# A nanobody against a bacterial cytoplasmic protein, mutation by mutation

A phenylalanine on a loop is the most distinctive residue of this site on the target, a bacterial cytoplasmic protein. Nearby runs a helix in which small hydrophobic side chains lie among charged ones. All structures and outcomes described here are computed, and none is measured in an experiment.

Target sequence: MSRTLREQLAVQVVIKEIQEAYRQRKLIKTGDCIDDMLRDSLFEADVEKVILNATSIEKVMPATSSRASSPKNTHYVIPGESTKCIKIFCKVCSNYHPETGEFMMWRLTSFCISK

Starting nanobody: EVQLVESGGGLVQPGGSLRLSCAASGFTLSSSIAIGWVRRAPGKGEELVARINPSIDLTSYADSVKGRFTISADISKNTAYLQMNSLRVEDTAVYYCARLNVPPGYDDPTFDYWGQGTLVTVSS

Here is the predicted structure of the unmutated complex.
């Protein structure tokens, strides 16, 4: 089997996990995310559209912030559009416990109009 | 060394049940964002049938098995399970347990460790 097919399967698993976390209210917005949304007049309906319509991950990045709880923390950039069809920069982070390496939570860390 | 060992496959009649187990060693299940059950029928591609994030008990299922299959994990035994009820002939496949890994850096997520597979045959 092609490595490309297994990579696509793995990406779909991450997308489905983020979507299910959203549905179960386990996708936690950060203060920065809330600030982004207020600045850009974005609402929960926009988050729902971008997350639940997601079919790909545009970029995977390590967390480099000094506030990162663990070096395992990973950002996922999800392409999407607002309910008014404006391009959105959406970034979700997987957070891990720094000592035990256990998964802790999903966070929505950025949600703003893309430039 | 990371290992995943599946067990519990076999021959069963339509409408029957089986419970698959995936025993993990070399890592803790709660350190992974996903443990998945992937099946491959003869001549077909791979299908993710169920997955679990054991740390937050977050699960999802393929539409083809929703309502019939249940994934679970016992962190104390470092083992994931797939309870398969109301089995149909089209569920016949080799079932693999796989761990999702997202390497640091810019690499895409991958399933980095797979078990050997366990054969499930549903036949009258």
């Amino acid at each position: 089997m092609s490595r490309t097919l297994r990579e696509q399967l793995a990406v779909q698993v991450v997308i489905k996990e983020i979507q299910e976390a959203y549905r179960q209210r386990k996708l936690i917005k950060t203060g920065d995310c809330i600030d982004d949304m207020l600045r850009d007049s974005l609402f929960e309906a926009d988050v729902e559209k971008v997350i639940l319509n997601a079919t790909s991950i545009e970029k995977v990045m390590p967390a480099t912030s000094s506030r990162a709880s663990s070096p395992k923390n990973t950002h996922y950039v999800i392409p999407g559009e607002s309910t008014k069809c404006i391009k959105i920069f959406c970034k979700v982070c997987s957070n891990y416990h720094p000592e035990t390496g256990e998964f802790m939570m999903w966070r929505l860390t950025s949600f703003c109009i893309s430039k | 060394e990371v290992q995943l060992v599946e067990s519990g496959g076999g021959l069963v009649q339509p409408g029957g049940s089986l419970r698959l187990s995936c025993a993990a060693s070399g890592f803790t299940l709660s350190s992974s964002i996903a443990i998945g059950w992937v099946r491959r029928a003869p001549g077909k591609g791979e299908e993710l049938v169920a997955r679990i994030n054991p740390s937050i008990d977050l699960t999802s299922y393929a539409d083809s098995v929703k309502g019939r299959f249940t994934i679970s994990a016992d962190i104390s035994k470092n083992t994931a399970y797939l309870q398969m009820n109301s089995l149909r002939v089209e569920d016949t496949a080799v079932y693999y347990c796989a761990r999702l890994n997202v390497p640091p850096g810019y690499d895409d997520p991958t399933f980095d460790y797979w078990g050997q597979g366990t054969l499930v045959t549903v036949s009258s």

Numbering runs sequentially along each chain, without an antibody scheme. At the start, the binder's CDR1 and CDR2 loops meet that phenylalanine, target F103, while CDR2, CDR3 and part of the framework lie along the helix. Each candidate adds a mutation to the running best and is compared with it.

## 1. Candidate D108Y

D108Y, in CDR3, is predicted to bind more tightly than the starting design. The aspartate only grazes target V60, whereas the tyrosine lies against target R3, E7 and V11 and hydrogen bonds to R3. Binder L100 also gains contact with target V14. Tyrosine probably suits this mixed patch because its ring covers nonpolar atoms while its hydroxyl can take a polar partner. The mutation is carried forward.

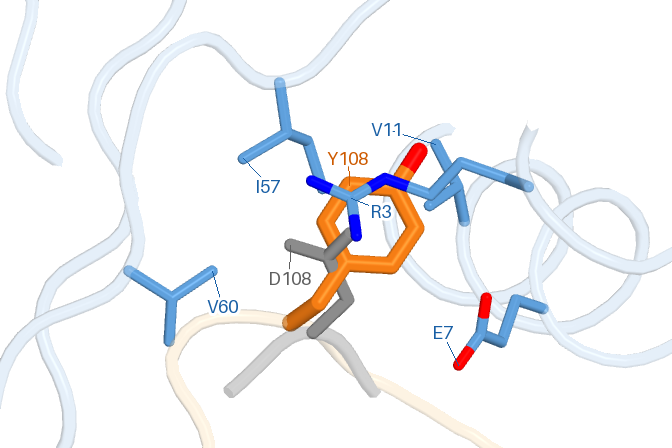
D108Y, with the old side chain in gray, the new one in orange, and target R3, E7, V11, I57 and V60 in blue. In every panel, a dashed line is a polar contact in that particular model; the text follows the consensus of the predictions, so the two can differ.

## 2. Candidate I33L

In CDR1, I33L leaves predicted binding about the same. Both isomers rest against target F103 and W106, suggesting that this aromatic patch accepts either shape of aliphatic side chain. Binder L100 loses its contact with target V14 at no evident cost. The running best keeps I33.

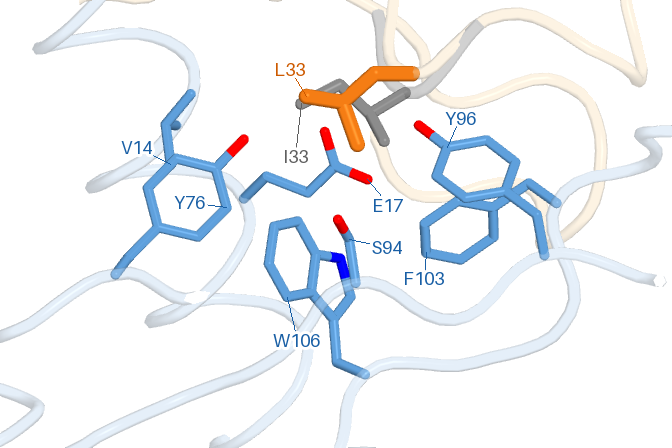
I33L among target residues including Y96, F103 and W106.

## 3. Candidate D107G

The CDR3 mutation D107G is predicted to be tolerated, with no clear gain. Glycine, like aspartate, only brushes target V60. Nearby, binder Y106 picks up target M61 and P62, and binder Y108 reaches V60, while binder L100 parts from target V14. These shifts may offset one another, and D107 stays.

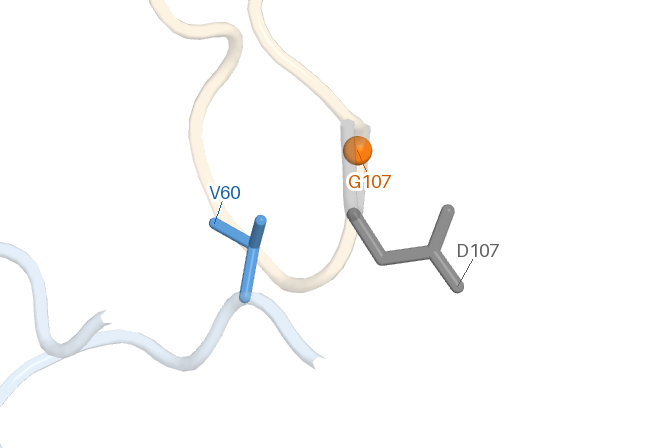
D107G beside target V60.

## 4. Candidate N53G

With N53G, in CDR2, predicted binding is much weaker. The asparagine hydrogen bonds to target E17 and touches F103, linking the helix and loop of the site. The variant cannot be placed reliably on the target, so its contacts are unknown. Losing that link, perhaps together with a looser backbone, is a plausible cause. N53 is retained.

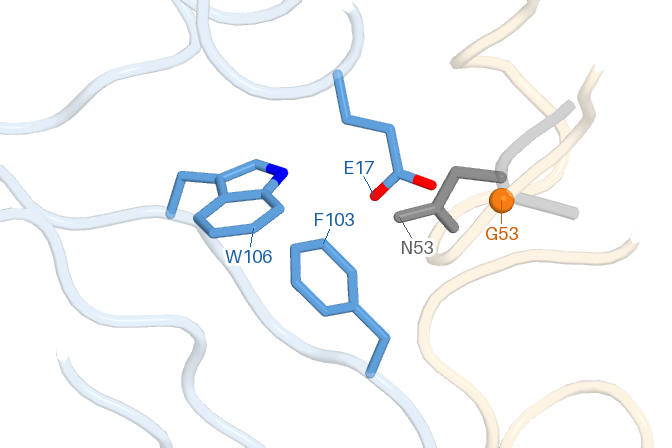
N53G with target E17, F103 and W106.

## 5. Candidate S55F

S55F, also in CDR2, is predicted to be severely damaging. Serine sits against target F103 and hydrogen bonds to its backbone. Phenylalanine gives up the bond and touches target F103 and M104, while binder Y108 gains a hydrogen bond to the backbone of target I57. The contacts alone do not explain so large a drop, but the ring may be too bulky this close to the target loop. The running best is unchanged.

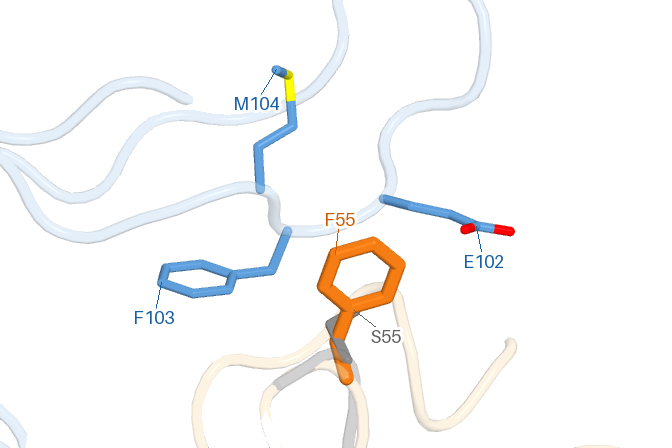
S55F next to target E102, F103 and M104.

## 6. Candidate L58F

Predicted binding is stronger with the CDR2 mutation L58F. In the running best, leucine touches target E20, A21 and Q24, and phenylalanine covers these along with E17. A broad, flat ring probably fits well over the small alanine and the hydrocarbon portions of its polar neighbors. The gain comes even though binder L48 loses contact with target V13 and the backbone of binder I56 loses a hydrogen bond to target K26. F58 joins Y108 in the running best.

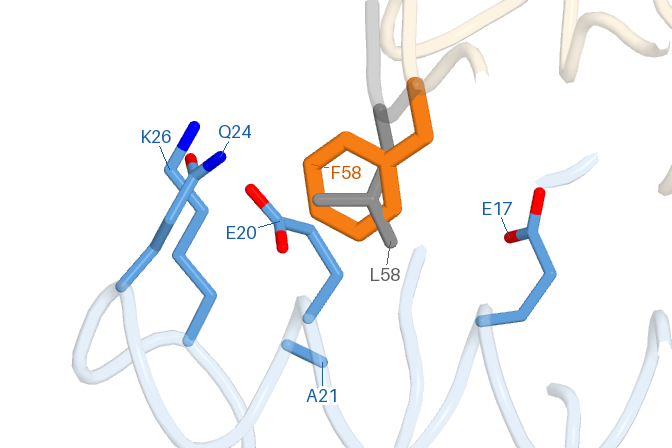
L58F with target E17, E20, A21, Q24 and K26.

## 7. Candidate D57G

D57G, next door in CDR2, is predicted to be advantageous. Neither residue has a lasting contact with the target, so contacts do not explain the result. Glycine may let the loop turn more comfortably, or removing a negative charge may help near the target's glutamates. The running best becomes D108Y+L58F+D57G.

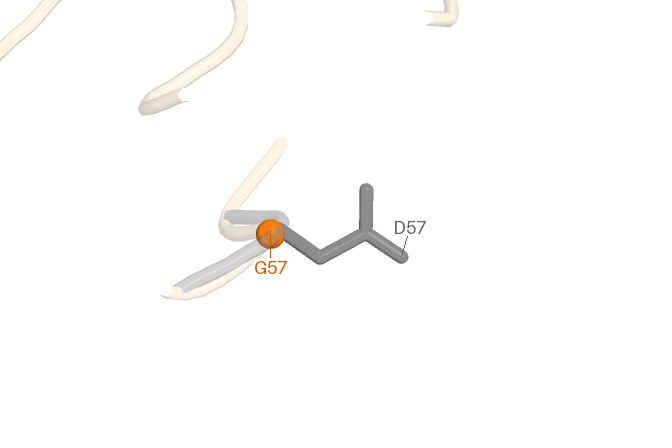
D57G, with no target residue close enough to be drawn.

## 8. Candidate F58M

The F58M candidate is predicted to bind more weakly. Methionine still meets target E17, E20 and A21 but does not reach Q24. Although hydrophobic, its narrow, flexible chain probably covers this part of the helix less well than a ring. F58 stays.

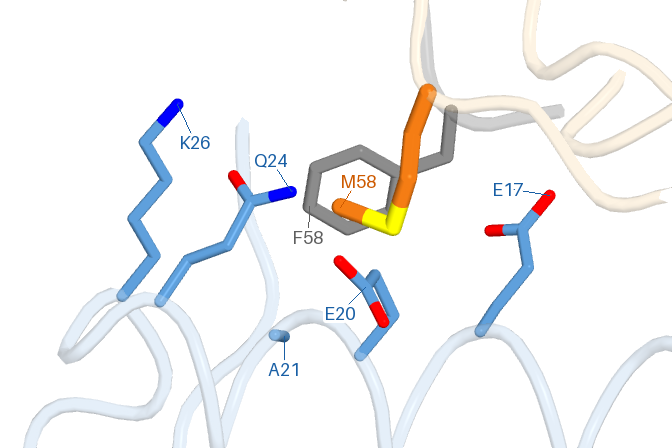
F58M alongside target E17, E20, A21, Q24 and K26.

## 9. Candidate I56K

I56K, in CDR2, makes predicted binding far weaker. Isoleucine leans on target F103, and the lysine variant has no dependable binding geometry to compare with it. A likely reason is that a flexible, charged side chain is a poor substitute for a compact hydrophobic one here, especially if it must shed water. The mutation is set aside.

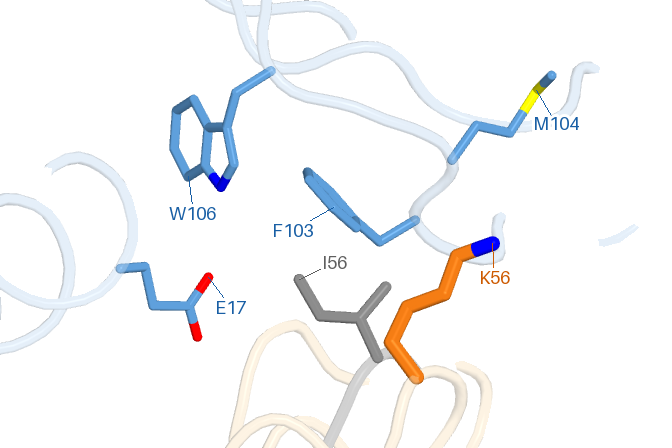
I56K near target E17, F103, M104 and W106.

## 10. Candidate F58Y

F58Y is predicted to be tolerated, coming out level with the running best. Tyrosine preserves the contacts with target E17, E20, A21 and Q24. The shared ring appears to be what matters, since the hydroxyl brings no evident benefit or penalty. Phenylalanine is kept.

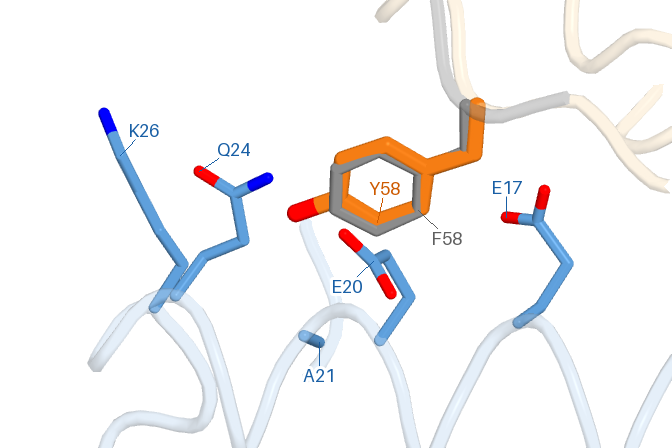
F58Y facing target E17, E20, A21, Q24 and K26.

## 11. Candidate F111V

In CDR3, F111V is predicted to be highly damaging. Phenylalanine covers target L9, A10 and V13, a hydrophobic stretch of the helix. No trustworthy arrangement emerges for the variant complex, but valine is presumably too short to fill the space the ring leaves. The running best retains F111.

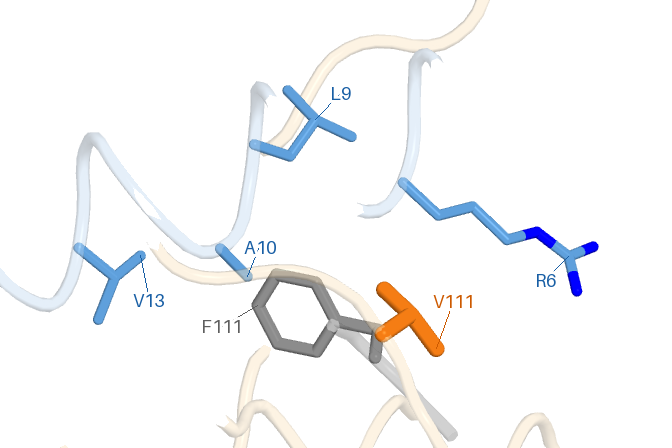
F111V laid onto the earlier design's pose, with target R6, L9, A10 and V13.

## 12. Candidate D107S

Predicted binding is essentially unchanged by D107S. In the current running best, the backbone of D107 hydrogen bonds to that of target V60, whereas serine makes only a glancing contact. Binder Y108 gains contact with V60, and binder V102 loses target V60 and Y76. As with glycine here, CDR3 seems able to trade contacts at little net cost. D107 remains.

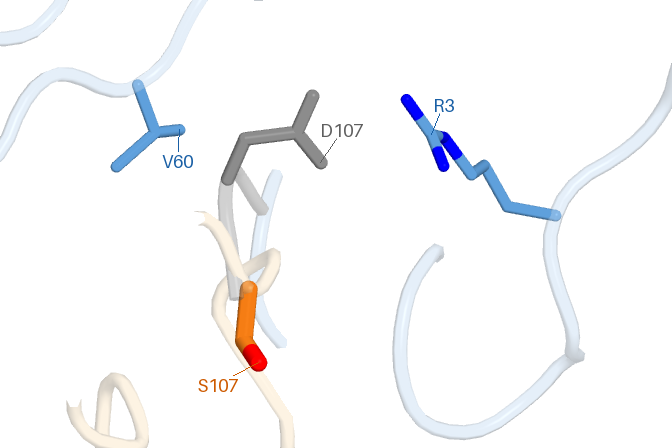
D107S near target R3 and V60.

## 13. Candidate F58L

F58L, which restores the starting residue, gives weaker predicted binding. Leucine touches target E17, E20, A21 and Q24, just as the ring does. Binder L48 regains target V13, and binder I56 its backbone hydrogen bond to target K26. In CDR3, D107 loses its backbone bond to target V60, and T110 its contact with target E7. The result agrees with candidate 6 and suggests that touching the same residues need not mean fitting them equally well. F58 is retained.

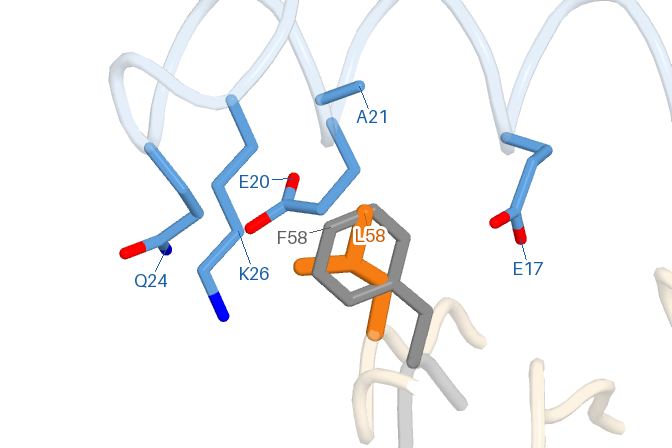
F58L beside target E17, E20, A21, Q24 and K26.

## 14. Candidate S55I

The S55I candidate is predicted to bind about as tightly as the running best. Isoleucine stays against target F103 without serine's hydrogen bond, and binder V102 loses contact with target Y76. The bond therefore seems dispensable, or replaceable by hydrophobic contact, which points to size or shape as the trouble with S55F. Serine stays.

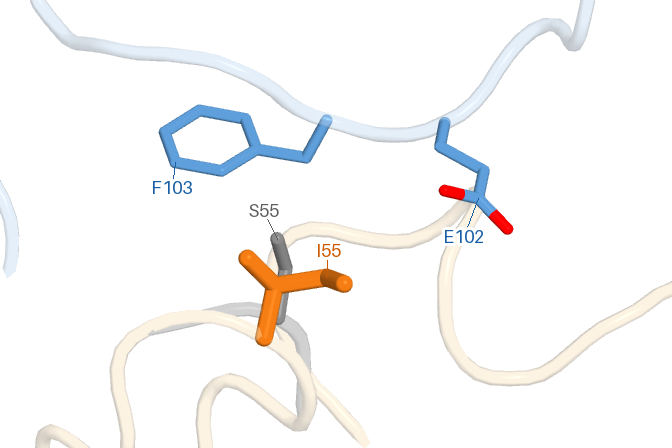
S55I with target E102 and F103.

## 15. Candidate S31W

S31W, in CDR1, makes no clear difference to predicted binding. The serine's backbone hydrogen bonds to target K72. Tryptophan instead bonds to the backbone of target T100 and lies over G101 and E102. The new interactions apparently do no more than replace the old one, so the mutation is not carried forward.

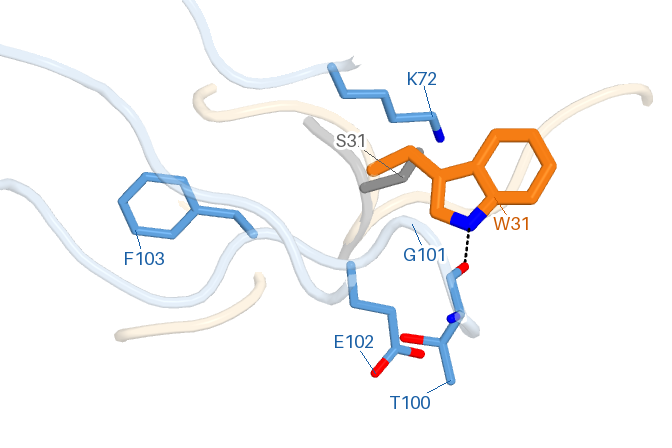
S31W among target K72, T100, G101, E102 and F103.

## 16. Candidate F58P

With F58P, the nanobody is predicted to bind far more weakly. Proline keeps contact with target E20 but loses E17, A21 and Q24. Its small ring closes onto its own backbone, so it probably cannot reach across the helix and may also distort CDR2. The running best keeps F58.

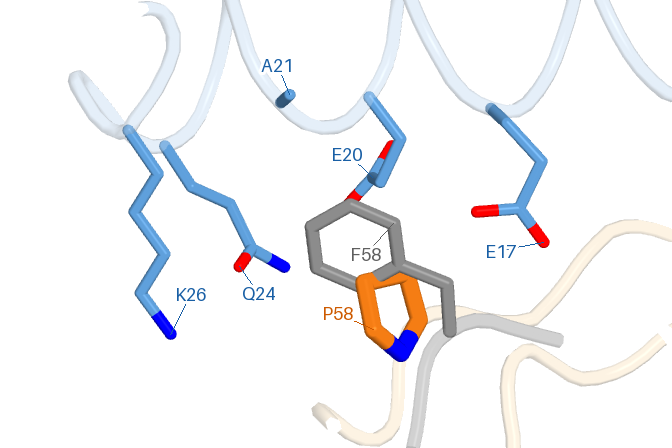
F58P opposite target E17, E20, A21, Q24 and K26.

## 17. Candidate S30R

The CDR1 mutation S30R is predicted to be neutral. Both residues touch target E102 and form a main-chain hydrogen bond with the backbone of target F103, an interaction that needs no particular side chain. Despite its positive charge, arginine forms no salt bridge with E102 in the model. S30 stays.

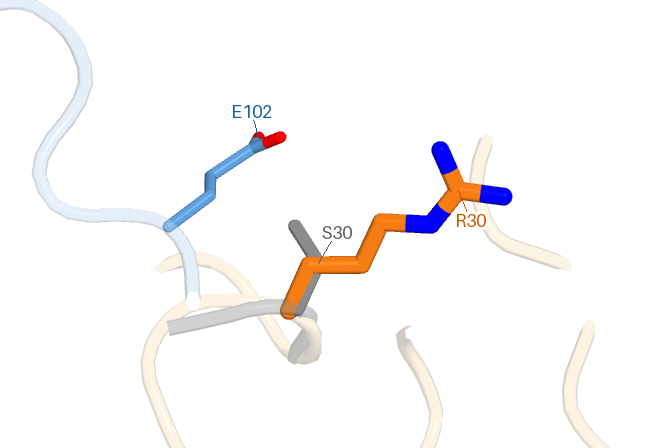
S30R beside target E102.

## The resulting design

The best design overall is D108Y+L58F+D57G. It is predicted to bind far more tightly than the start, and its interface is modelled with confidence.

Final nanobody: EVQLVESGGGLVQPGGSLRLSCAASGFTLSSSIAIGWVRRAPGKGEELVARINPSIGFTSYADSVKGRFTISADISKNTAYLQMNSLRVEDTAVYYCARLNVPPGYDYPTFDYWGQGTLVTVSS

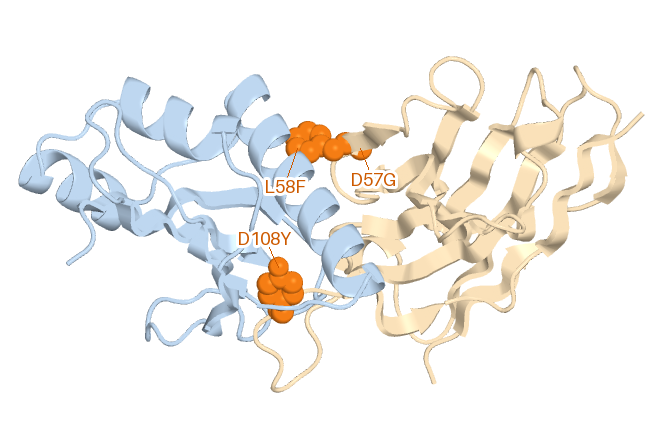
The final complex, with the target in pale blue, the binder in pale orange, and side chains that differ from the start as orange spheres.

## What this target wants from a binder

The predictions favor aromatic side chains along the target helix. Binder Y108 covers target R3, E7 and V11, and binder F111 covers target L9, A10 and V13. At binder position 58, phenylalanine or tyrosine suits the surface around target A21. Glycine is preferred to aspartate at binder position 57, although it makes no steady contact.

Around target F103 and E17, the predictions favor a hydrophobic residue at binder position 56, isoleucine or leucine at 33, and a hydrogen-bonding asparagine at 53. Salt bridges from binder R51 to target E17 and from binder E46 to target R6 appear in both the starting and final models, but no candidate tests them. Binder positions 30, 31 and 107 accept the substitutions tried without a predicted gain.

The binder changes to avoid, according to the predictions, are glycine at 53, a bulky ring at 55, lysine at 56, and the loss of the aromatic ring at 58 or 111.